# Tuning a helical minibinder against a Kribbella serine hydrolase

The target was a serine hydrolase from Kribbella: MTAFVILPGIDGSDDVHWQSRWEQSWGDRAVRIVPASWSEPELGDWVAAVQRAYDDARSRDDDVVLVAHSLGCWAAAAWFAAGGSATAALLVAPPDTQHPTFPSERAGTFQTVATQPLPCPSLLIASTNDPYCSAERATTFADAWKADCHLVDHAGHLNSASNLGDWPLGRQLLEGLLANVPT

The starting binder had 92 residues: SLGDLLVPHEDKKKSEEIQKEFLKIVQEVKASKSDKEKEELLDELIELLALQQELVKKNPNSELLSKAYSDMYRLFDKAYDKFQHDKSLRNQ

Predicted structure:
Amino acid sequence: MTAFVILPGIDGSDDVHWQSRWEQSWGDRAVRIVPASWSEPELGDWVAAVQRAYDDARSRDDDVVLVAHSLGCWAAAAWFAAGGSATAALLVAPPDTQHPTFPSERAGTFQTVATQPLPCPSLLIASTNDPYCSAERATTFADAWKADCHLVDHAGHLNSASNLGDWPLGRQLLEGLLANVPT
Amino acid sequence: SLGDLLVPHEDKKKSEEIQKEFLKIVQEVKASKSDKEKEELLDELIELLALQQELVKKNPNSELLSKAYSDMYRLFDKAYDKFQHDKSLRNQ
Repeated sequence: MTAFVILPGIDGSDDVHWQSRWEQSWGDRAVRIVPASWSEPELGDWVAAVQRAYDDARSRDDDVVLVAHSLGCWAAAAWFAAGGSATAALLVAPPDTQHPTFPSERAGTFQTVATQPLPCPSLLIASTNDPYCSAERATTFADAWKADCHLVDHAGHLNSASNLGDWPLGRQLLEGLLANVPT
Repeated sequence: SLGDLLVPHEDKKKSEEIQKEFLKIVQEVKASKSDKEKEELLDELIELLALQQELVKKNPNSELLSKAYSDMYRLFDKAYDKFQHDKSLRNQ
């Protein structure tokens, strides 16, 4: 059995977000992180929130997979850097921490996270017209993370405004990632 | 604030010009009927965000300049989400 830890970005993920639809579909197998603030994210708080959600998921299942979007990708990276370990990680639409569209006034502590090899099979999914991260920068992050990279054509920030619904492509890509995890 | 008093006059003037042009372009995005034109205008908003961010970096204690950046960021984020949402509905 596999449990899923859901890491939304800044301001959280609303009910129509693909993360929320996947969470509903997974039921008791999904645990969403609970940081102190969605609107004023602080890196240490979010890393602790990842750890608490991971501990909850791990108490029920031996295999735990991180499912992150946007700023949540950097929370996952920081959690791994702090010694975290997971079965696999799906990293969707990480914002470029060096780009002018990064929300530095609200999320500046996330700009300190280094990009280094992740300790588990990982897949980065990015959109070719994401205003928060270019395809070139997303590929650079995937290379530094030693993650596979999949580009989606013109899907914006892969958020609720992208109107992905249940996002069948995203589910298929996640299944492919998990099929490659060593047993 | 004291940080605002220390901002050079030219930087304050440049920020006002950036904000004025930014708001003008936000209205042009709303008025446009072309996805290609909207994309070009949204790219111009990103360039203006970059210029304002440089003013904030030069004047890190200025609440005035930081607030201007935050307000522009919110407007950009909203404009882009609306553009992406409307485009994705047409592709259904």

The site consisted mostly of target loops: one running from Gln98 to Arg106, one carrying Asn129, Pro131 and Tyr132, and a partly helical stretch from His154 to Asn163. The binder faced them with helices 3 and 4. All structures and binding effects here were computed rather than measured, so they may be mistaken.

Each variant was built on the template, meaning the best design so far. Mutations always refer to the binder.

## The Pro100 loop and its neighbors

Gln53Ile/Ser66Tyr/Tyr73Phe changed three residues facing one target loop. Gln53 had rested on its Pro100, Ser66 had grazed its Glu105, and Tyr73 had hydrogen-bonded to its Thr101 backbone while touching target Pro103 and Tyr132. Compared with the template, this binder showed a large loss of predicted affinity. It could not be placed reliably on the target, so no single mutation could be blamed.

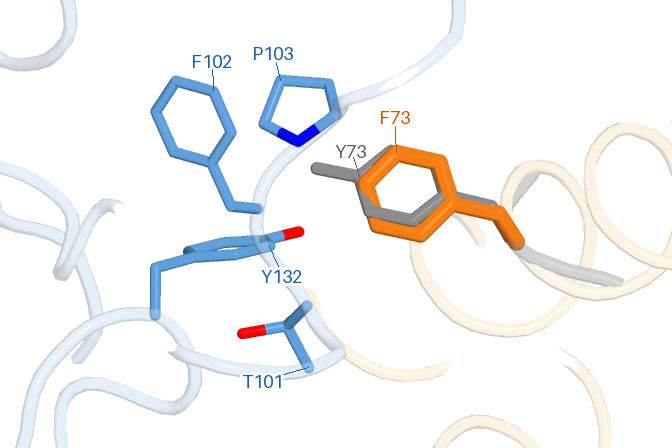
Tyr73Phe overlaid on the template's pose near target Thr101, Pro103 and Tyr132, with the old side chain gray, the new one orange and target residues blue. Each close-up shows one of several predicted models, with close polar atoms joined by dashes; the discussion ignores those that don't recur across predictions.

Ser66Lys alone replaced the serine that had grazed target Glu105. This variant's affinity was estimated to be higher than the template's, and it became the new template. Lys66 lay against Glu105, probably helped by its longer reach and opposite charge.

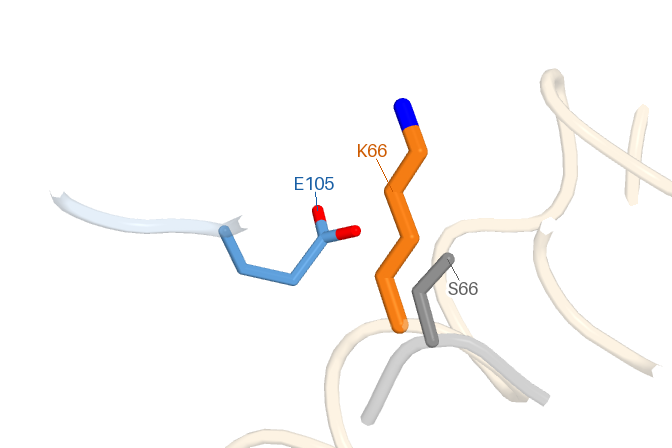
Ser66Lys beside target Glu105.

Phe76Arg replaced a ring nestled against target Thr101, Pro131 and Tyr132. Relative to the template, it was predicted to strongly disfavor complex formation. The binder adopted a different pose, with Arg76 only brushing target Ala161. A flexible, charged side chain was apparently a poor substitute on this ring-rich patch.

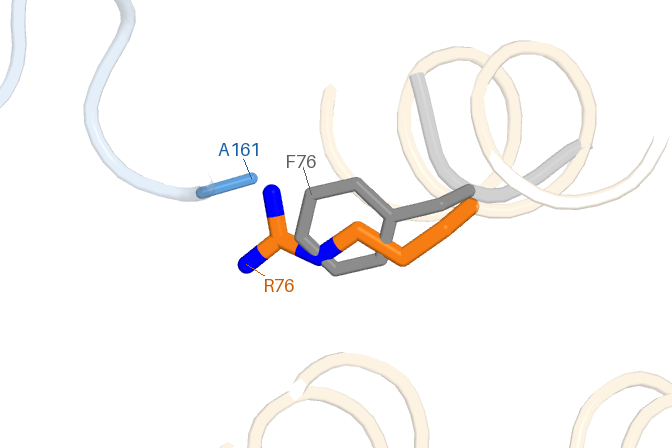
Phe76Arg near target Ala161, with the old binder overlaid on the new pose.

His9Lys/Tyr73Met changed a helix 2 residue with no lasting target contact, along with the tyrosine bonded to the target's Thr101 backbone. Carrying both, the binder formed a stronger modelled interaction than the template, and both were kept. Met73 still lay against target Thr101 and Pro103 but gave up the hydrogen bond and the Tyr132 contact, while binder His85 lost a backbone bond to target Asn163. Lys9 also made no lasting contact, so a better fit of flexible methionine seemed the likelier cause, though it was not tested alone.

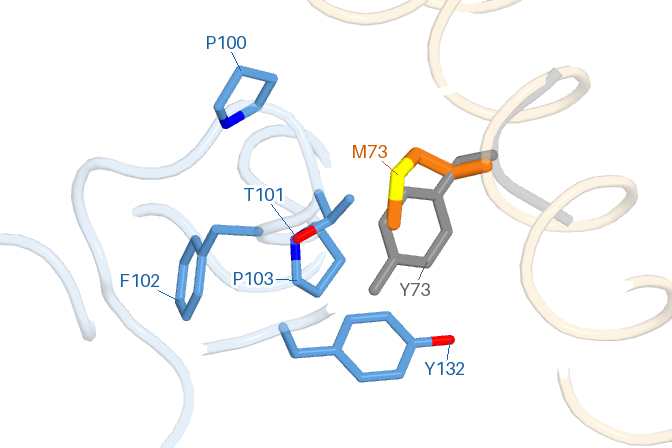
Tyr73Met among target Pro100 to Pro103 and Tyr132.

## Along helix 4

Tyr80Trp/Ser88Asn altered two hydrogen-bonding residues. Tyr80 had bonded to the target's Asn129 backbone and covered Pro131 and Gly156, while Ser88 had bonded to its Ser162 backbone. The predicted effect was essentially neutral, and the template stayed. Trp80 traded its bond for packing against Asn129, whereas Asn88 bonded to the target backbone at Ala161 and Ser162 and touched Asn163. Gains and losses may have cancelled.

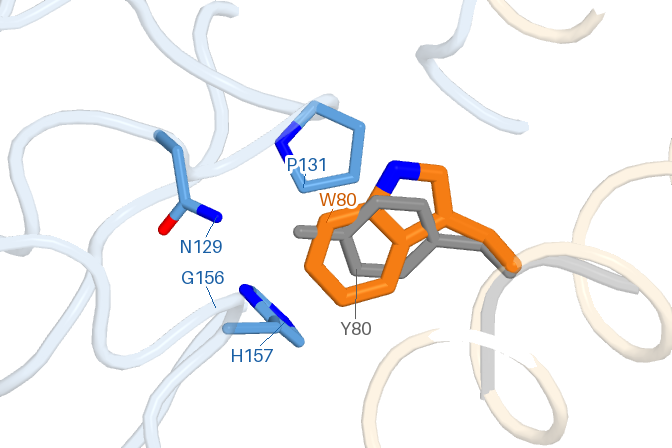
Tyr80Trp near target Asn129, Pro131, Gly156 and His157.

Tyr69Lys/Asp77Pro/Ser88Asn combined the same Ser88 mutation with changes to Tyr69, which had hydrogen-bonded to the target backbone at Pro100 and Phe102, and Asp77, which had bonded to target Tyr132. Predicted affinity fell sharply, and no dependable arrangement of the complex emerged. Proline could have disrupted helix 4, and losing Tyr69 may also have mattered.

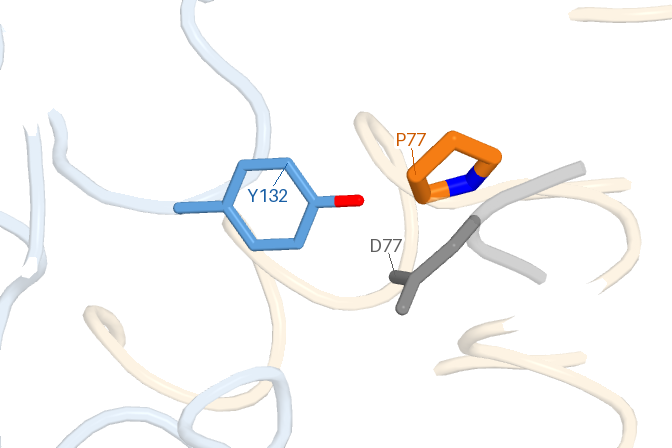
Asp77Pro overlaid on the template's pose beside target Tyr132.

Leu49Glu/Tyr69Trp/Asp77Met replaced the same bonded Tyr69 and Asp77, plus a helix 3 leucine that had skimmed target Pro100 and Thr101. Against the template, the binder showed a large loss of computed affinity. Its position on the target was uncertain. A charge beside the target's proline or a bulkier ring at binder position 69 could have been responsible.

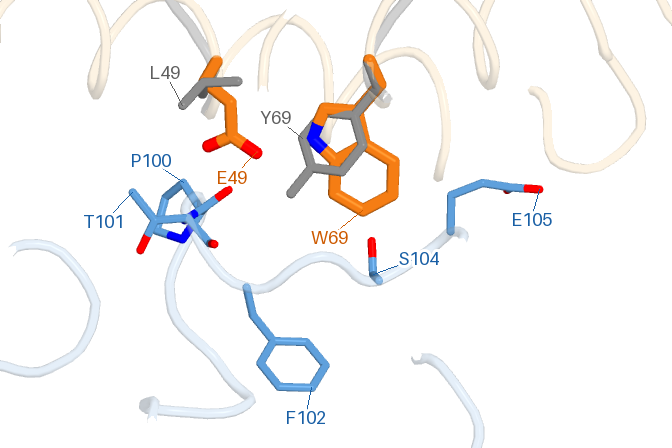
Tyr69Trp and Leu49Glu overlaid on the template's pose near target Pro100, Thr101, Phe102 and Glu105.

## Around Thr101, Pro131 and Tyr132

Phe76Tyr/Leu89Val added a hydroxyl to the ring lying on target Thr101, Pro131 and Tyr132, and shortened a leucine that had just reached target Asn163. The variant's affinity was estimated to be far below the template's. Tyr76 retained only the Pro131 contact, while Val89 brushed Asn163 as before. This suggested that the hydroxyl fitted poorly, although the valine could not be ruled out.

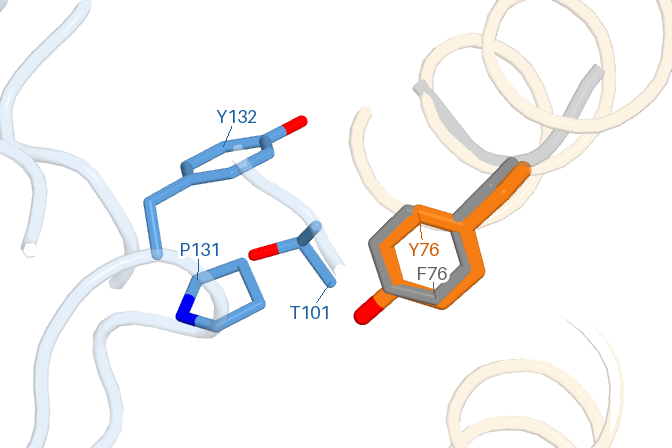
Phe76Tyr beside target Thr101, Pro131 and Tyr132.

Met73Glu put an acid where methionine had rested on target Thr101 and Pro103. In the prediction, it strongly disfavored complex formation relative to the template. No trustworthy pose was found. A carboxylate is costly to bury and cannot donate hydrogen bonds to backbone carbonyls, which plausibly made it unsuitable for this loop.

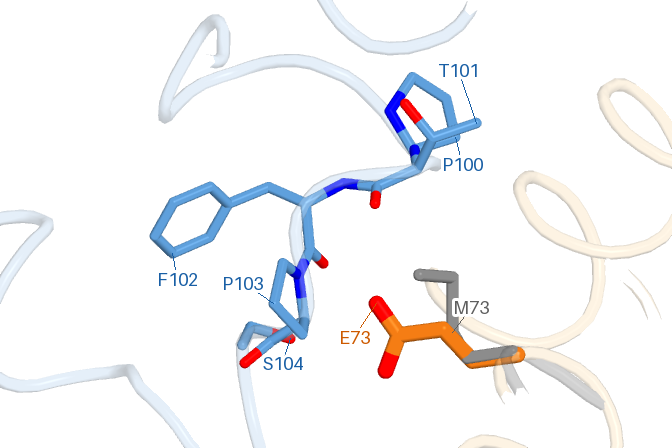
Met73Glu overlaid on the template's pose beside target Pro100 to Ser104.

Gln53Lys/Phe76His/Lys87Arg changed the ring on the target's Pro131 patch and two lightly engaged residues: Gln53, near target His99, Pro100 and Ser104, and Lys87, near target Asn129 and His154. The modelled interaction roughly matched that of the template, which was retained.

Lys53 hydrogen-bonded to target Ser104 and the backbone of His99, Pro100 and Phe102, and Arg87 leaned on target His154. His76 kept target Pro131 and Tyr132 but lost Thr101. Elsewhere, binder Ile46 and Asp77 gained packing, while Met73 lost target Pro103. The new bonds may merely have offset poorer packing at the center.

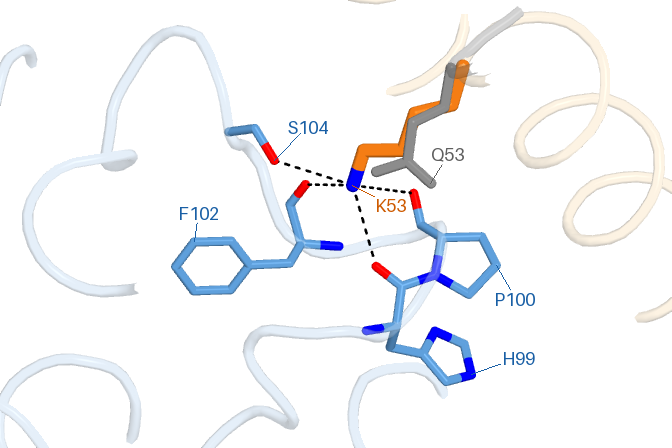
Gln53Lys among target His99, Pro100, Phe102 and Ser104.

## From Thr101 across to Ala161

Ile46Leu/Asp81Ile/His85Phe involved both contact helices. Ile46 had touched target Thr101, Asp81 had hydrogen-bonded to target Asn159, and His85 had shared a backbone bond with target Ala161. The predicted effect was strongly unfavorable, with no well-defined binding mode. Losing the polar partner for Asn159 was one possible cause among the three changes.

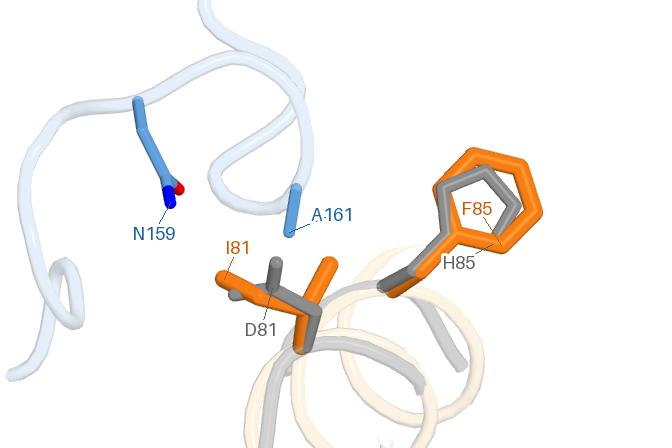
Asp81Ile and His85Phe overlaid on the template's pose near target Asn159 and Ala161.

Asp77Ala alone removed the carboxylate bonded to target Tyr132. Predicted affinity stayed about the same, and the template was unchanged. Ala77 only grazed Tyr132, while binder Met73 gained contact with target Phe102 and binder Tyr69 lost its bond to that residue's backbone. The aspartate's hydrogen bond apparently contributed little overall.

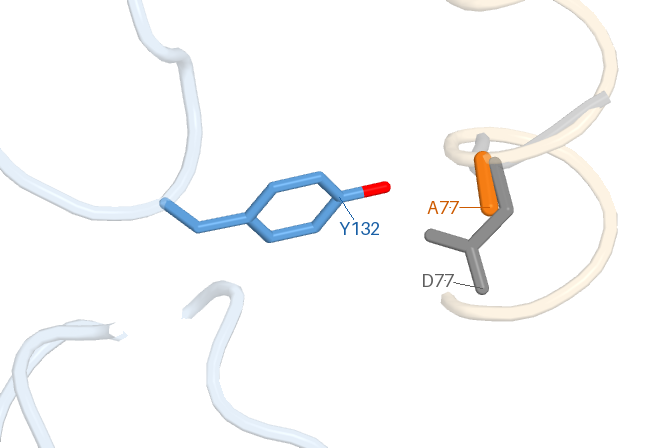
Asp77Ala beside target Tyr132.

Ile46Arg/Tyr80Trp/Ser88Val replaced the isoleucine on target Thr101 and the residues bonded to the target backbone at Asn129 and Ser162. This binder showed much lower predicted affinity than the template and could not be positioned with confidence. Since Trp80 had been tolerated alongside Asn88, suspicion fell more on the charged Arg46 or on Val88, whose side chain cannot hydrogen-bond.

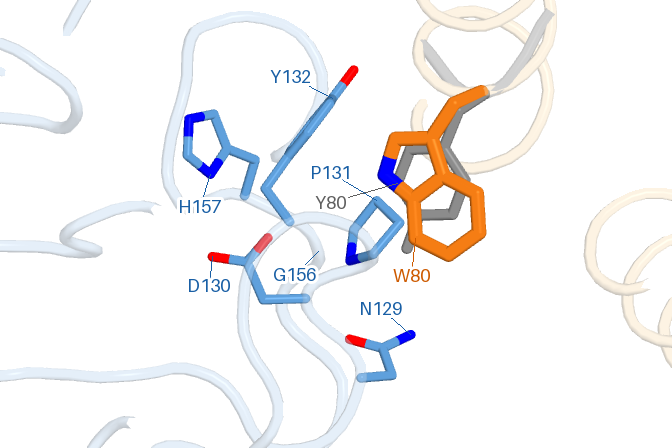
Tyr80Trp overlaid on the template's pose near target Asn129, Pro131, Tyr132 and Gly156.

## The target loop facing binder position 73

Leu51Gln/Met73Gln/Asp77Ala changed a helix 3 leucine without persistent target contact, the methionine on target Thr101 and Pro103, and the aspartate bonded to target Tyr132. Its affinity was estimated to be higher than the template's, and all three mutations were carried forward.

Gln73 hydrogen-bonded to the target backbone at Pro100 and Phe102, Ala77 grazed Tyr132, and Gln51 stayed out of the interface. Binder Leu49 settled onto target Pro100 and Thr101, and Gln53 onto Pro100, while binder Tyr69 lost its Phe102 bond and Phe76 its Tyr132 contact. Because Asp77Ala alone had been neutral, an amide pairing with the loop backbone was the likeliest explanation, though no variant isolated it.

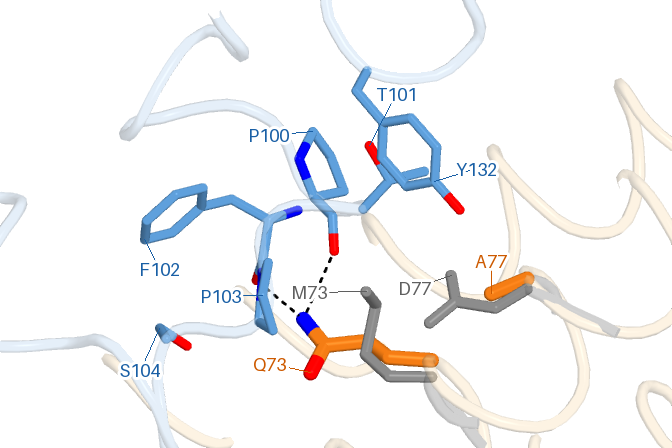
Met73Gln and Asp77Ala near target Pro100 to Ser104 and Tyr132.

Lys66Arg/Gln73Leu/Asp81Asn replaced the lysine on target Glu105, that backbone-bonded glutamine, and the aspartate bonded to target Asn159. Relative to the template, it was predicted to strongly disfavor complex formation. Arg66 still met Glu105, but Leu73 and Asn81 merely rested on target Thr101 and Ala161, respectively. Binder Leu49 also lost its packing, and Tyr80 lost target Gly156. The missing hydrogen bonds probably contributed.

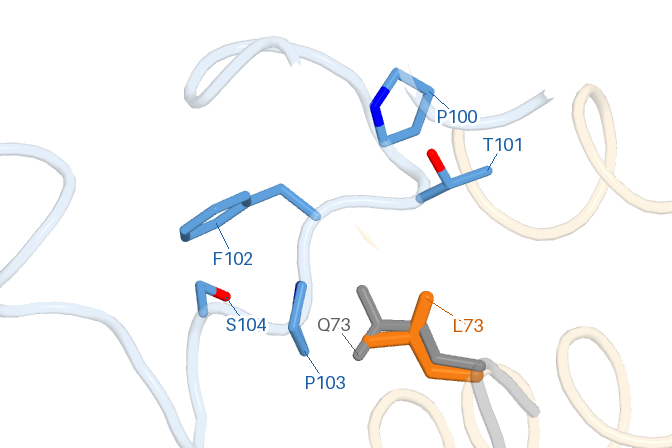
Gln73Leu beside target Pro100 to Ser104.

## What this target wants

The best design was His9Lys/Leu51Gln/Ser66Lys/Tyr73Gln/Asp77Ala, which had a confidently modelled interface and was predicted to bind far better than the start: SLGDLLVPKEDKKKSEEIQKEFLKIVQEVKASKSDKEKEELLDELIELLAQQQELVKKNPNSELLKKAYSDMQRLFAKAYDKFQHDKSLRNQ

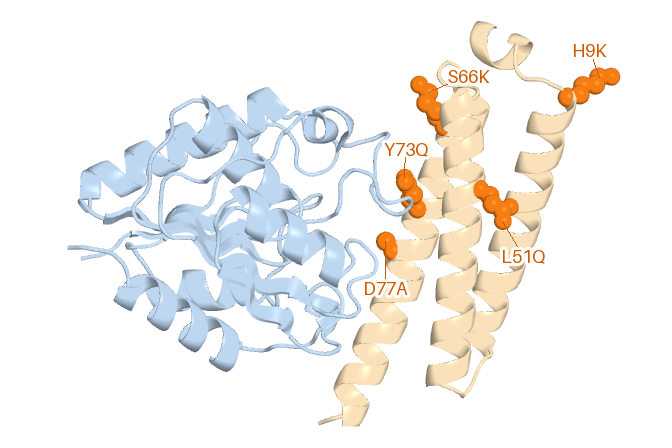
The whole final complex, with the target pale blue, the binder pale orange and side chains that differ from the start as orange spheres.

The predictions favored a binder that hydrogen-bonded to the target's loop backbone and covered its prolines. At binder position 73, the best design had glutamine, with methionine in the runner-up. Lysine at 66 suited target Glu105, and phenylalanine at 76 suited the Thr101 and Pro131 patch, where histidine was tolerated in one combination. Alanine sufficed at 77.

The favored binder also kept nonpolar Ile46 and Leu49, backbone-bonding Tyr69, Tyr80, His85 and Ser88, and Asp81 opposite target Asn159, although these positions were only varied in combinations. The predictions most clearly disfavored glutamate at 73 and arginine at 76. With less certainty, they also argued against leucine at 73, tyrosine at 76, proline within helix 4 and replacing Tyr69 or Asp81.